Shaping a minibinder for a lipocalin-like protein

The target is a lipocalin-like domain-containing protein from Chitinophagaceae.

Target sequence: MKHTFPFLLAALLLLAITSCSKSDDERGASTAVATSLRSGTWRVTTYSDNGADETTDFNSFTFIFTNSGTVTATNSILTANGTWSTGIDDSKHKLNLNFSSPAFFSEISEDWEIVSQSSTQVSLRHVSGGSGEIDLLVFQKN

Starting binder sequence: MDLREELREFLKALKELAEEARRGSPEVRKVLMAQIRYLKKMIKKIKEGEHGDDEERKKLREYLKEFKEELKEMEEAEKEDKKMKKRRKRRKKR

Backbone model:
């Protein structure tokens, strides 16, 4: 059996413990992020892999998020194509990203928890299952 | 082995990108270094998760060692190319 991604597989399980009382703010965050992302273009201003600053891997790309759920990241030499969606999973507001190429874009292809957001900034966190490593990703509107 | 063939194809693609980086903009260099960094992480995870008998693990480590040497050579070549471009830029500013 042959897999094109034997060393690229990063499917991670989040174990979440919810406490309980929800508010409209929790539902509002993922909706607000979706509305903001559909407007304009975006750049990565922070990417951290368990504390290691790897922002330069992504900060040359311009990201465009479409109403149809596609996302592109483009610089002078390539375009990465993917999908995006928002929602609530286990009482957390999430931004889901899924890029098929180039290979290093799998690093940001995760179910990201929305930590904070505004019309011009979206701050994200992901906790890796198994290891507990924490990754950070920040988009800033151009 | 499927893993060995996939690493070989990945290395071939990186070599093509490295040749383009020598002719290209700083963005080509950034993408090359990002891909190299990602692959180093994958090699580390493969080594940490390896199982099997001693002979199979030894063979895998030997293949990964060769692959890491190729990546190191590409990293050094990229750093040297960046240094050369800085020297040309300074001469133009005379």

All structures and binding effects here are computed, not measured, and may be mistaken.

What does E6D+R37P do to the starting binder? E6, in helix 1, has no steady contact with the target, while R37, in helix 2, lies against target E54 and forms a salt bridge with target D57. The pair is predicted to diminish binding greatly, so the starting design remains the parent sequence, the one on which the next trial builds. No reliable bound structure emerges. Proline removes a positive charge beside two acidic residues and tends to break helices, which makes it the likelier cause.

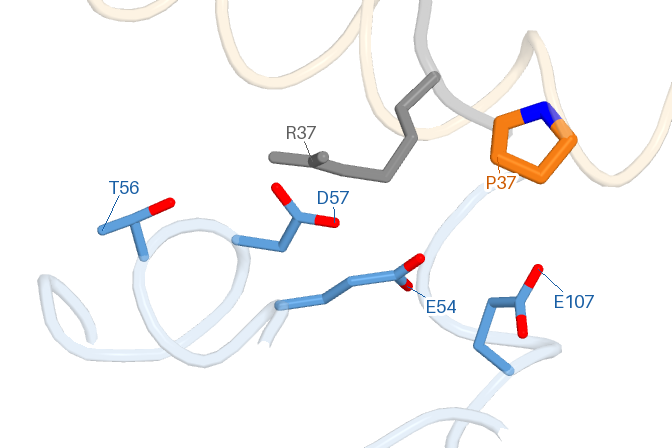
R37P laid onto the parent's pose near target E54, T56, D57 and E107, with the old side chain gray, the new one orange and target residues blue. These views use one predicted model apiece and draw its polar contacts as dashes; the text counts only contacts that most of the models share.

How does the binder fare with S25V+Y38F? S25, in a loop, only grazes target S76. Y38 rests on target A103, F104 and E107 and hydrogen bonds to target S106. Computed binding stays about level, and the parent sequence is kept. V25 still grazes the same residue, and F38 retains the ring contacts without the hydrogen bond. The ring therefore seems to matter more than its hydroxyl.

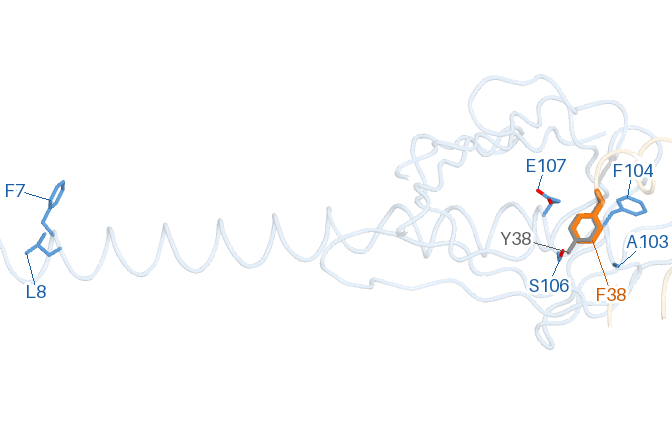
Y38F beside target A103, F104, S106 and E107.

What follows from E6T+L7I+K41Q? Binder E6 and L7 have no lasting target contacts, whereas K41, in helix 2, forms salt bridges with target D49, E54 and E107. Computed binding goes down steeply, and the variant cannot be placed on the target with confidence. Neutral glutamine cannot balance that acidic cluster, a plausible explanation, although the helix 1 substitutions may also contribute.

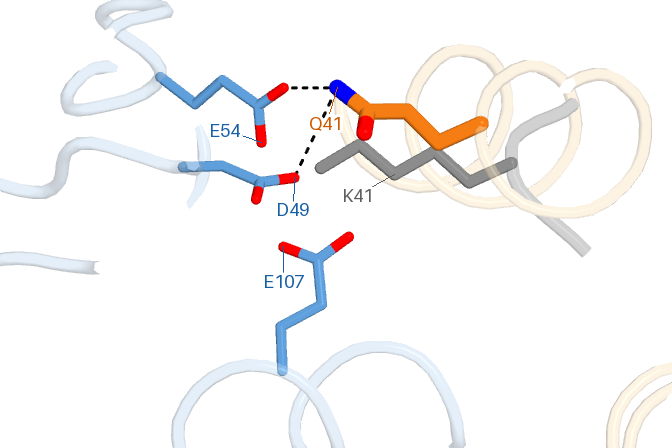
K41Q with target D49, E54 and E107.

Does F10L+M42Q change anything? F10, in helix 1, leans on target A103, and M42, in helix 2, has no steady partner on the target. The variant is predicted to bind about as well as the parent sequence and is not adopted. L10 loses the contact, Q42 brushes target E107, and the binder shifts. Its K30 now meets target T56, while its E27 gives up contacts with target S60, N75 and the backbone of S76. These gains and losses may roughly cancel.

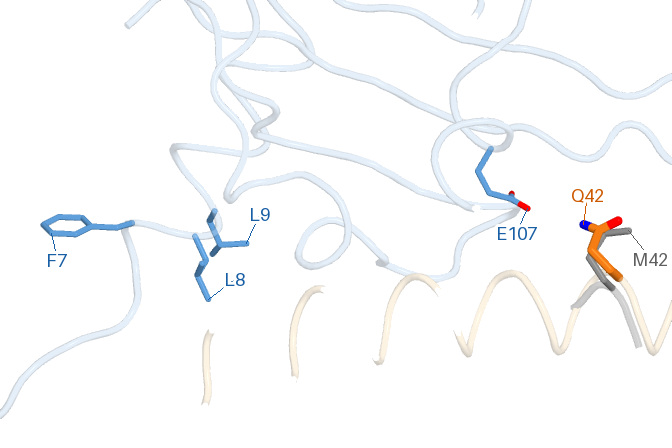
M42Q with target F7, L8, L9 and E107.

What happens with Q35M+Y38F? In helix 2, Q35 sits against target F104, and Y38 touches target A103, F104 and E107 while hydrogen bonding to target S106. This pair is predicted to boost binding and enters the parent sequence. M35 and F38 keep the packing, without the hydrogen bond, and the pose shifts to bring in helix 3: Y63 meets target A103, and F67 meets target A103 and F104. A less polar binder face probably suits this hydrophobic patch. Y38F made little difference alongside S25V, so the gain may depend on M35 or on the combination.

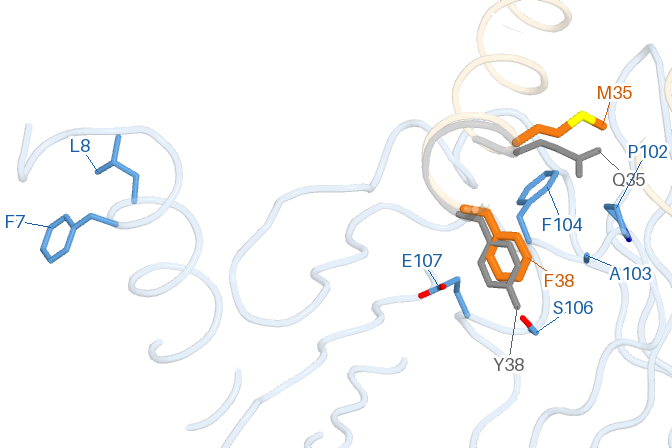
Q35M+Y38F near target P102, A103, F104, S106 and E107.

What is the effect of E27R+K41R+E66D? E27, early in helix 2, touches target S60 and N75 and hydrogen bonds to the side chain and backbone of target S76. K41 pairs with the target's acidic cluster, and E66, in helix 3, skims target S100 and A103. The variant is predicted to bind far worse. R41 preserves the salt bridges, but R27 only brushes target S76 and I77, and D66 only target S100. Arginine's side chain cannot accept hydrogen bonds as glutamate's does, so position 27 is the leading suspect.

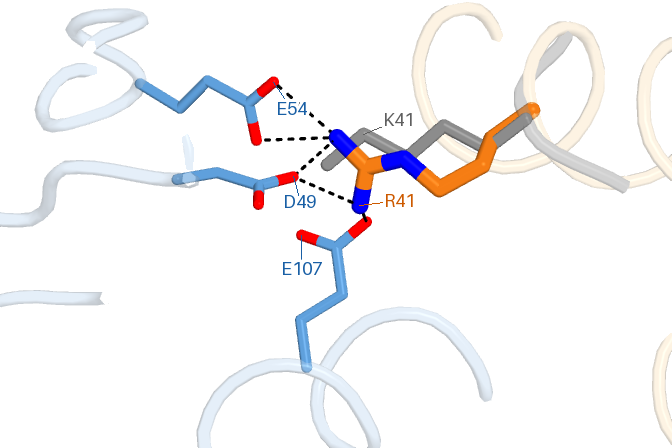
K41R facing target D49, E54 and E107.

Where does R37H+Y63V lead? Binder R37 lies along target E54 and D57, with a salt bridge to the latter, and binder Y63 rests on target A103. Computed binding goes up, and both substitutions are carried forward. H37 trades the salt bridge for hydrogen bonds to target E54 and D57, while V63 maintains the contact with target A103. Smaller side chains may fit these sites more comfortably, though the trial cannot divide the credit between them.

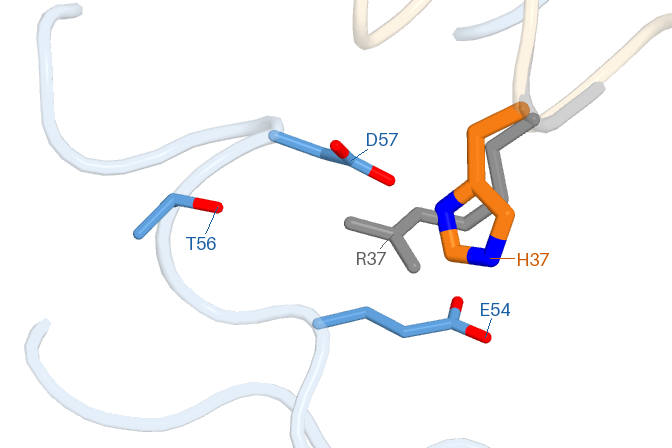
R37H beside target E54, T56 and D57.

How does V31I+F67Y compare with this parent sequence? V31, in helix 2, nestles against target I77 and L78, and F67, in helix 3, against target A103 and F104. The variant is predicted to bind worse and is set aside. I31 reaches further, adding target F61 and F104, but Y67 loses target F104. A hydroxyl may be unwelcome beside that hydrophobic patch, or the two enlarged side chains may compete for room.

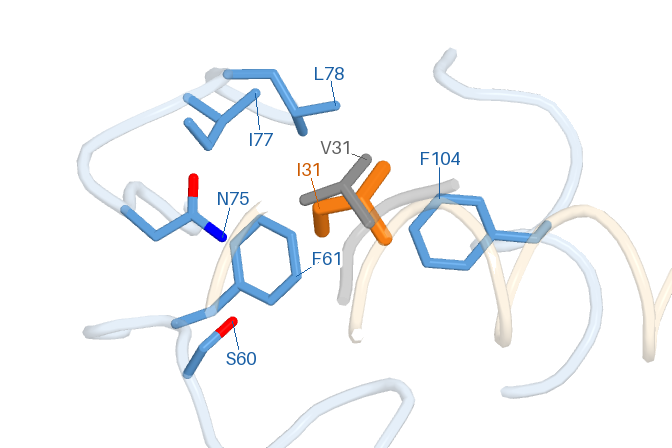
V31I among target F61, I77, L78 and F104.

What about G52L+F67L? G52 lies in a binder loop with no steady target contact, and the ring of F67 touches target A103 and F104. Computed binding goes down sharply. Neither leucine holds a contact with the target. Leucine probably lacks the reach and flat surface of the ring at position 67, and replacing a loop glycine could also strain the binder's fold.

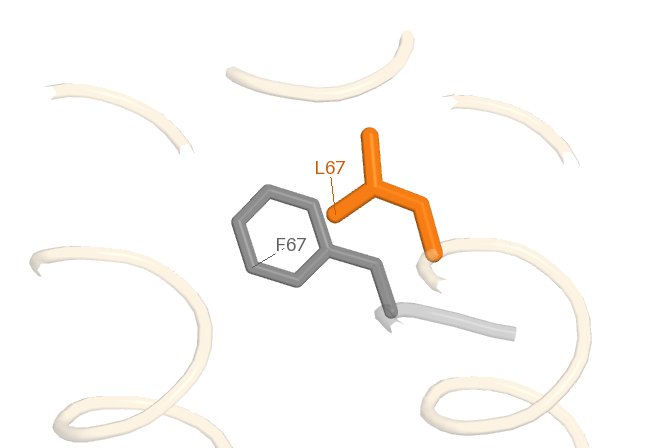
F67L, with the parent binder laid onto the variant's pose.

What comes of L17A+V31I+K89G? Of these binder residues, only V31 steadily touches the target, at I77 and L78, while L17 sits in helix 1 and K89 far along helix 3. The combination is predicted to bind better and becomes the parent sequence. I31 keeps the same partners, A17 and G89 gain none, and binder M35 loses its contact with target F104. Isoleucine may fill the hydrophobic site more fully, but the contacts do not explain the gain. Since V31I also appeared in the loss with F67Y, the tyrosine or that particular pairing now looks more responsible there.

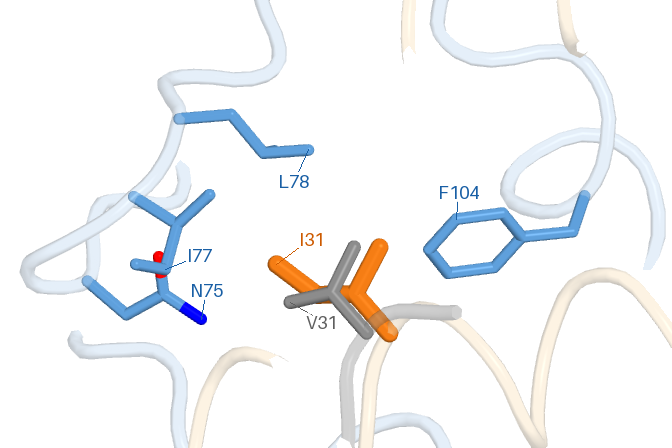
V31I with target N75, I77, L78 and F104.

Does D54P+F67I alter the prediction? Both positions are in helix 3, where D54 has no regular target partner and F67 covers target A103 and F104. The pair is predicted to diminish binding severely. Neither new residue holds a target contact, and other parts of the helix let go: V63 and E66 lose interactions with target A103, and M74 loses target I77. As with leucine, hydrophobicity alone appears insufficient at position 67, although the proline could also disturb the helix.

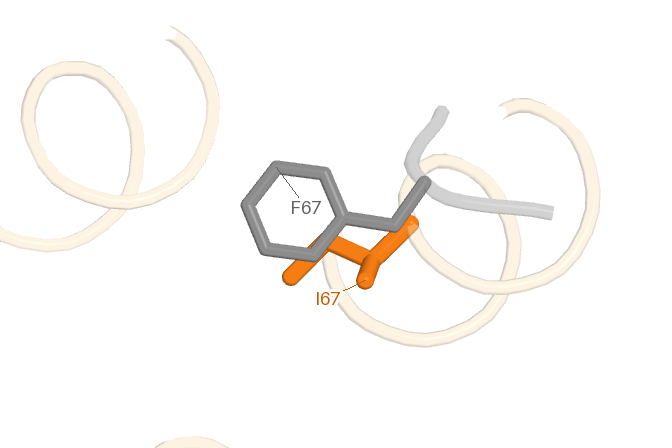
F67I, with the parent binder superimposed on the variant's pose.

How does the binder respond to A34M+E66K+E70M? A34, in helix 2, sits against target D57 and F104. In helix 3, E66 now contacts target P102 and A103 and hydrogen bonds to the latter's backbone, while E70 skims target L78 and P102. Computed binding goes down a long way. M34 adds target F61 and M70 settles against target P102 and F104, but K66 loses its hold. Binder E27 and H37 also lose packing against target S60 and D57, respectively. Methionine at 34 may wedge the surfaces apart, and the lysine side chain cannot replace a hydrogen bond acceptor.

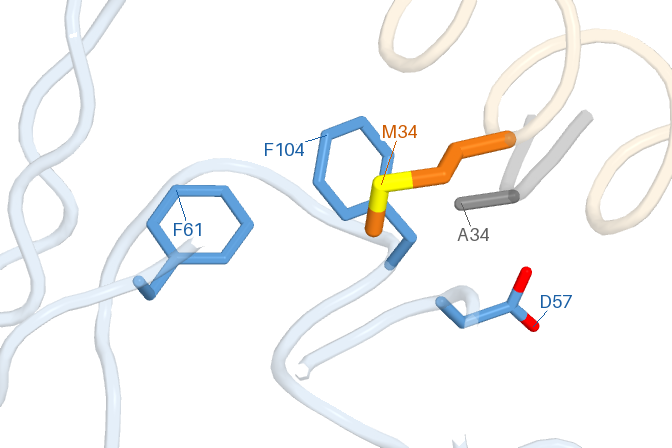
A34M with target D57, F61 and F104.

What does K30Q+R94Q bring? K30, in helix 2, hydrogen bonds to target N59, and R94, at the binder's end, has no steady target contact. Predicted binding is essentially unchanged, so the parent sequence stands. Q30 keeps the bond to target N59 and adds one to the backbone of target T56, while Q94 stays unengaged. Position 30 apparently does not need a positive charge.

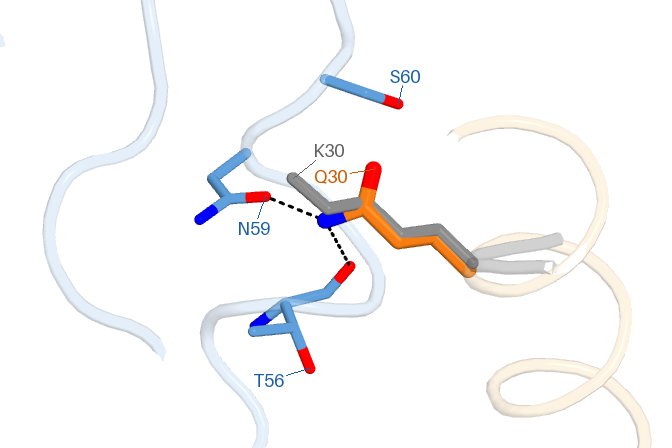
K30Q near target T56, N59 and S60.

And what of K30Q+D53S? Binder K30 again starts with its hydrogen bond to target N59, and D53 is a loop residue with no lasting target contact. Computed binding holds about steady, and neither substitution is kept. Q30 bonds to target N59 and the T56 backbone as before, and S53 finds no partner. The extra hydrogen bond may do little more than replace one made with water.

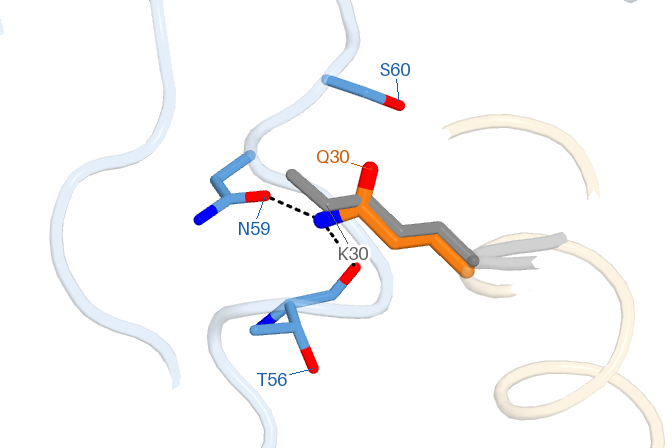
K30Q alongside target T56, N59 and S60.

Which way does K30R+A34G move the prediction? Binder K30 bonds to target N59, and A34, a helical turn away, fits against target D57 and F104. This variant is predicted to bind much worse. R30 loses the hydrogen bond and only skims target T56, D57, N59 and S60, while G34 hardly reaches alanine's former partners. Glycine removes a packing methyl group and tends to loosen helices, and arginine may be too long for its site, so either could contribute.

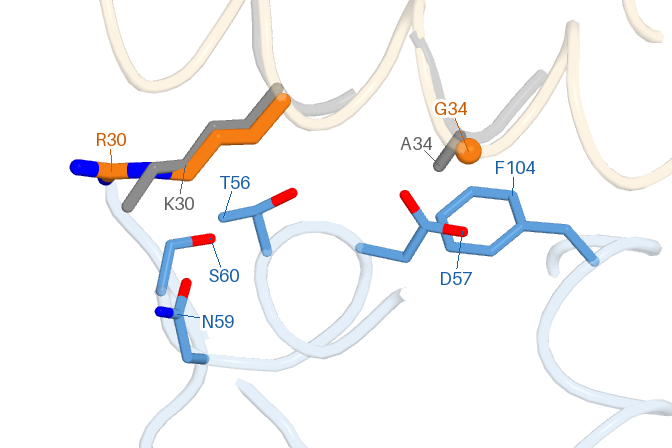
K30R+A34G with target T56, D57, N59, S60 and F104.

What results from A34S+F38H+E66L? Binder A34 touches target D57 and F104, and F38 touches target A103, F104 and E107. Binder E66 lies against target P102 and bonds to the backbone of target A103. Together the substitutions are predicted to diminish binding greatly, and no dependable pose is found. Making positions 34 and 38 more polar probably weakens the packing around target F104, and leucine cannot supply the hydrogen bond at 66.

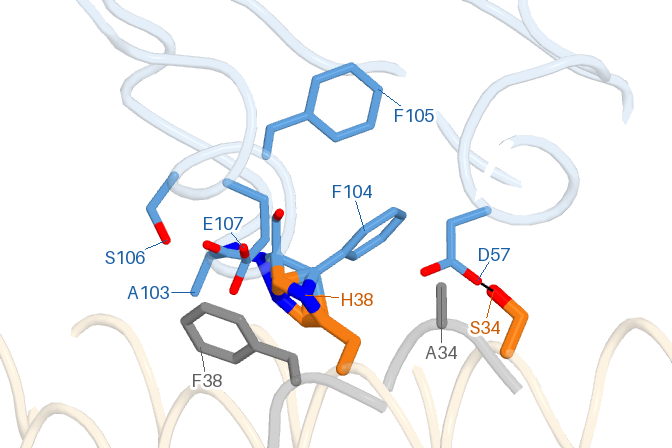
A34S+F38H near target D57, A103, F104, S106 and E107.

How does I31W+M33R+H37N turn out? Along helix 2, I31 contacts target I77 and L78, M33 grazes target D57, and H37 rests on target E54 and D57, hydrogen bonding to the latter. Computed binding goes far down, leaving no trustworthy structure from which to read new contacts. Tryptophan may be too bulky for a site that accepts valine and isoleucine, and asparagine may not reproduce histidine's fit, but the effects cannot be separated.

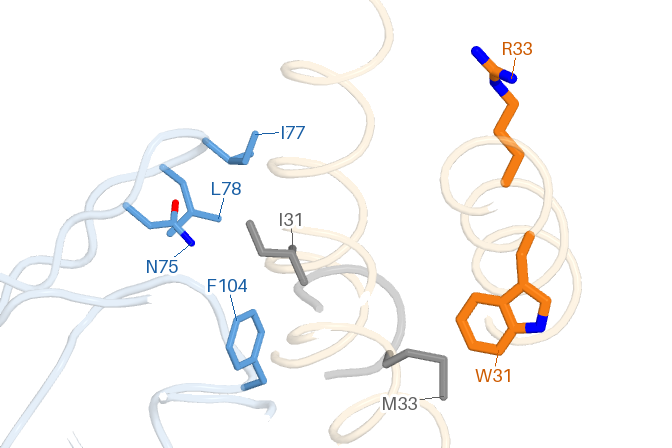
I31W+M33R laid onto the parent's pose, with target N75, I77, L78 and F104.

What does K30Q+V63L do? Binder K30 hydrogen bonds to target N59, and V63 sits against target A103. The pair is predicted to bind far worse than the parent sequence. Q30 makes its familiar bonds to target T56 and N59, and binder M35 regains target F104. However, L63 only brushes target A103, and binder E66 loses its bond to that residue's backbone. Because K30Q changed little in two other pairings, V63L is the likely cause. Size alone is a poor explanation, since tyrosine once made contact from here, so leucine's shape may seat helix 3 differently.

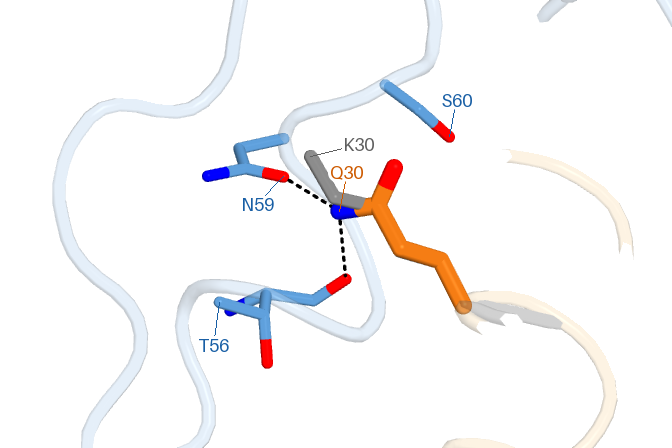
K30Q next to target T56, N59 and S60.

The best design overall carries L17A+V31I+Q35M+R37H+Y38F+Y63V+K89G. It is predicted to bind far better than the starting binder, and its interface is modelled with confidence.

Final binder sequence: MDLREELREFLKALKEAAEEARRGSPEVRKILMAMIHFLKKMIKKIKEGEHGDDEERKKLREVLKEFKEELKEMEEAEKEDKKMKKRRGRRKKR

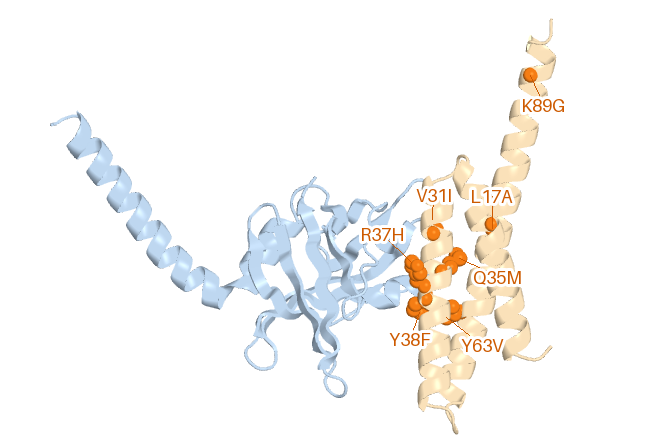
The final complex, with the target pale blue, the binder pale orange and side chains that differ from the start as orange spheres.

The predictions favor a binder that covers the target's hydrophobic residues with helices 2 and 3. Binder F38 and F67 flank target A103 and F104, supported by a compact valine at 63 and a small alanine at 34. Binder V28, I31 and M74 supply nonpolar side chains around target I77, with I31 also reaching target L78.

Around this core, the predictions favor well-matched polar groups on the binder. These are glutamate at 27 for target S76, glutamate at 66 for the backbone of target A103, and a positive charge at 41 for target D49, E54 and E107. Histidine at 37 suits target E54 and D57, and either lysine or glutamine at 30 serves target N59.

They disfavor replacing binder F67 with tyrosine, leucine or isoleucine, replacing A34 with methionine, glycine or serine, reversing the charge at 27 or 66, and removing it at 41. Arginine at 30, tryptophan at 31, proline or asparagine at 37, histidine at 38 and leucine at 63 or 66 also look best avoided. Each warning is an inference, because every one of these substitutions is tried together with others.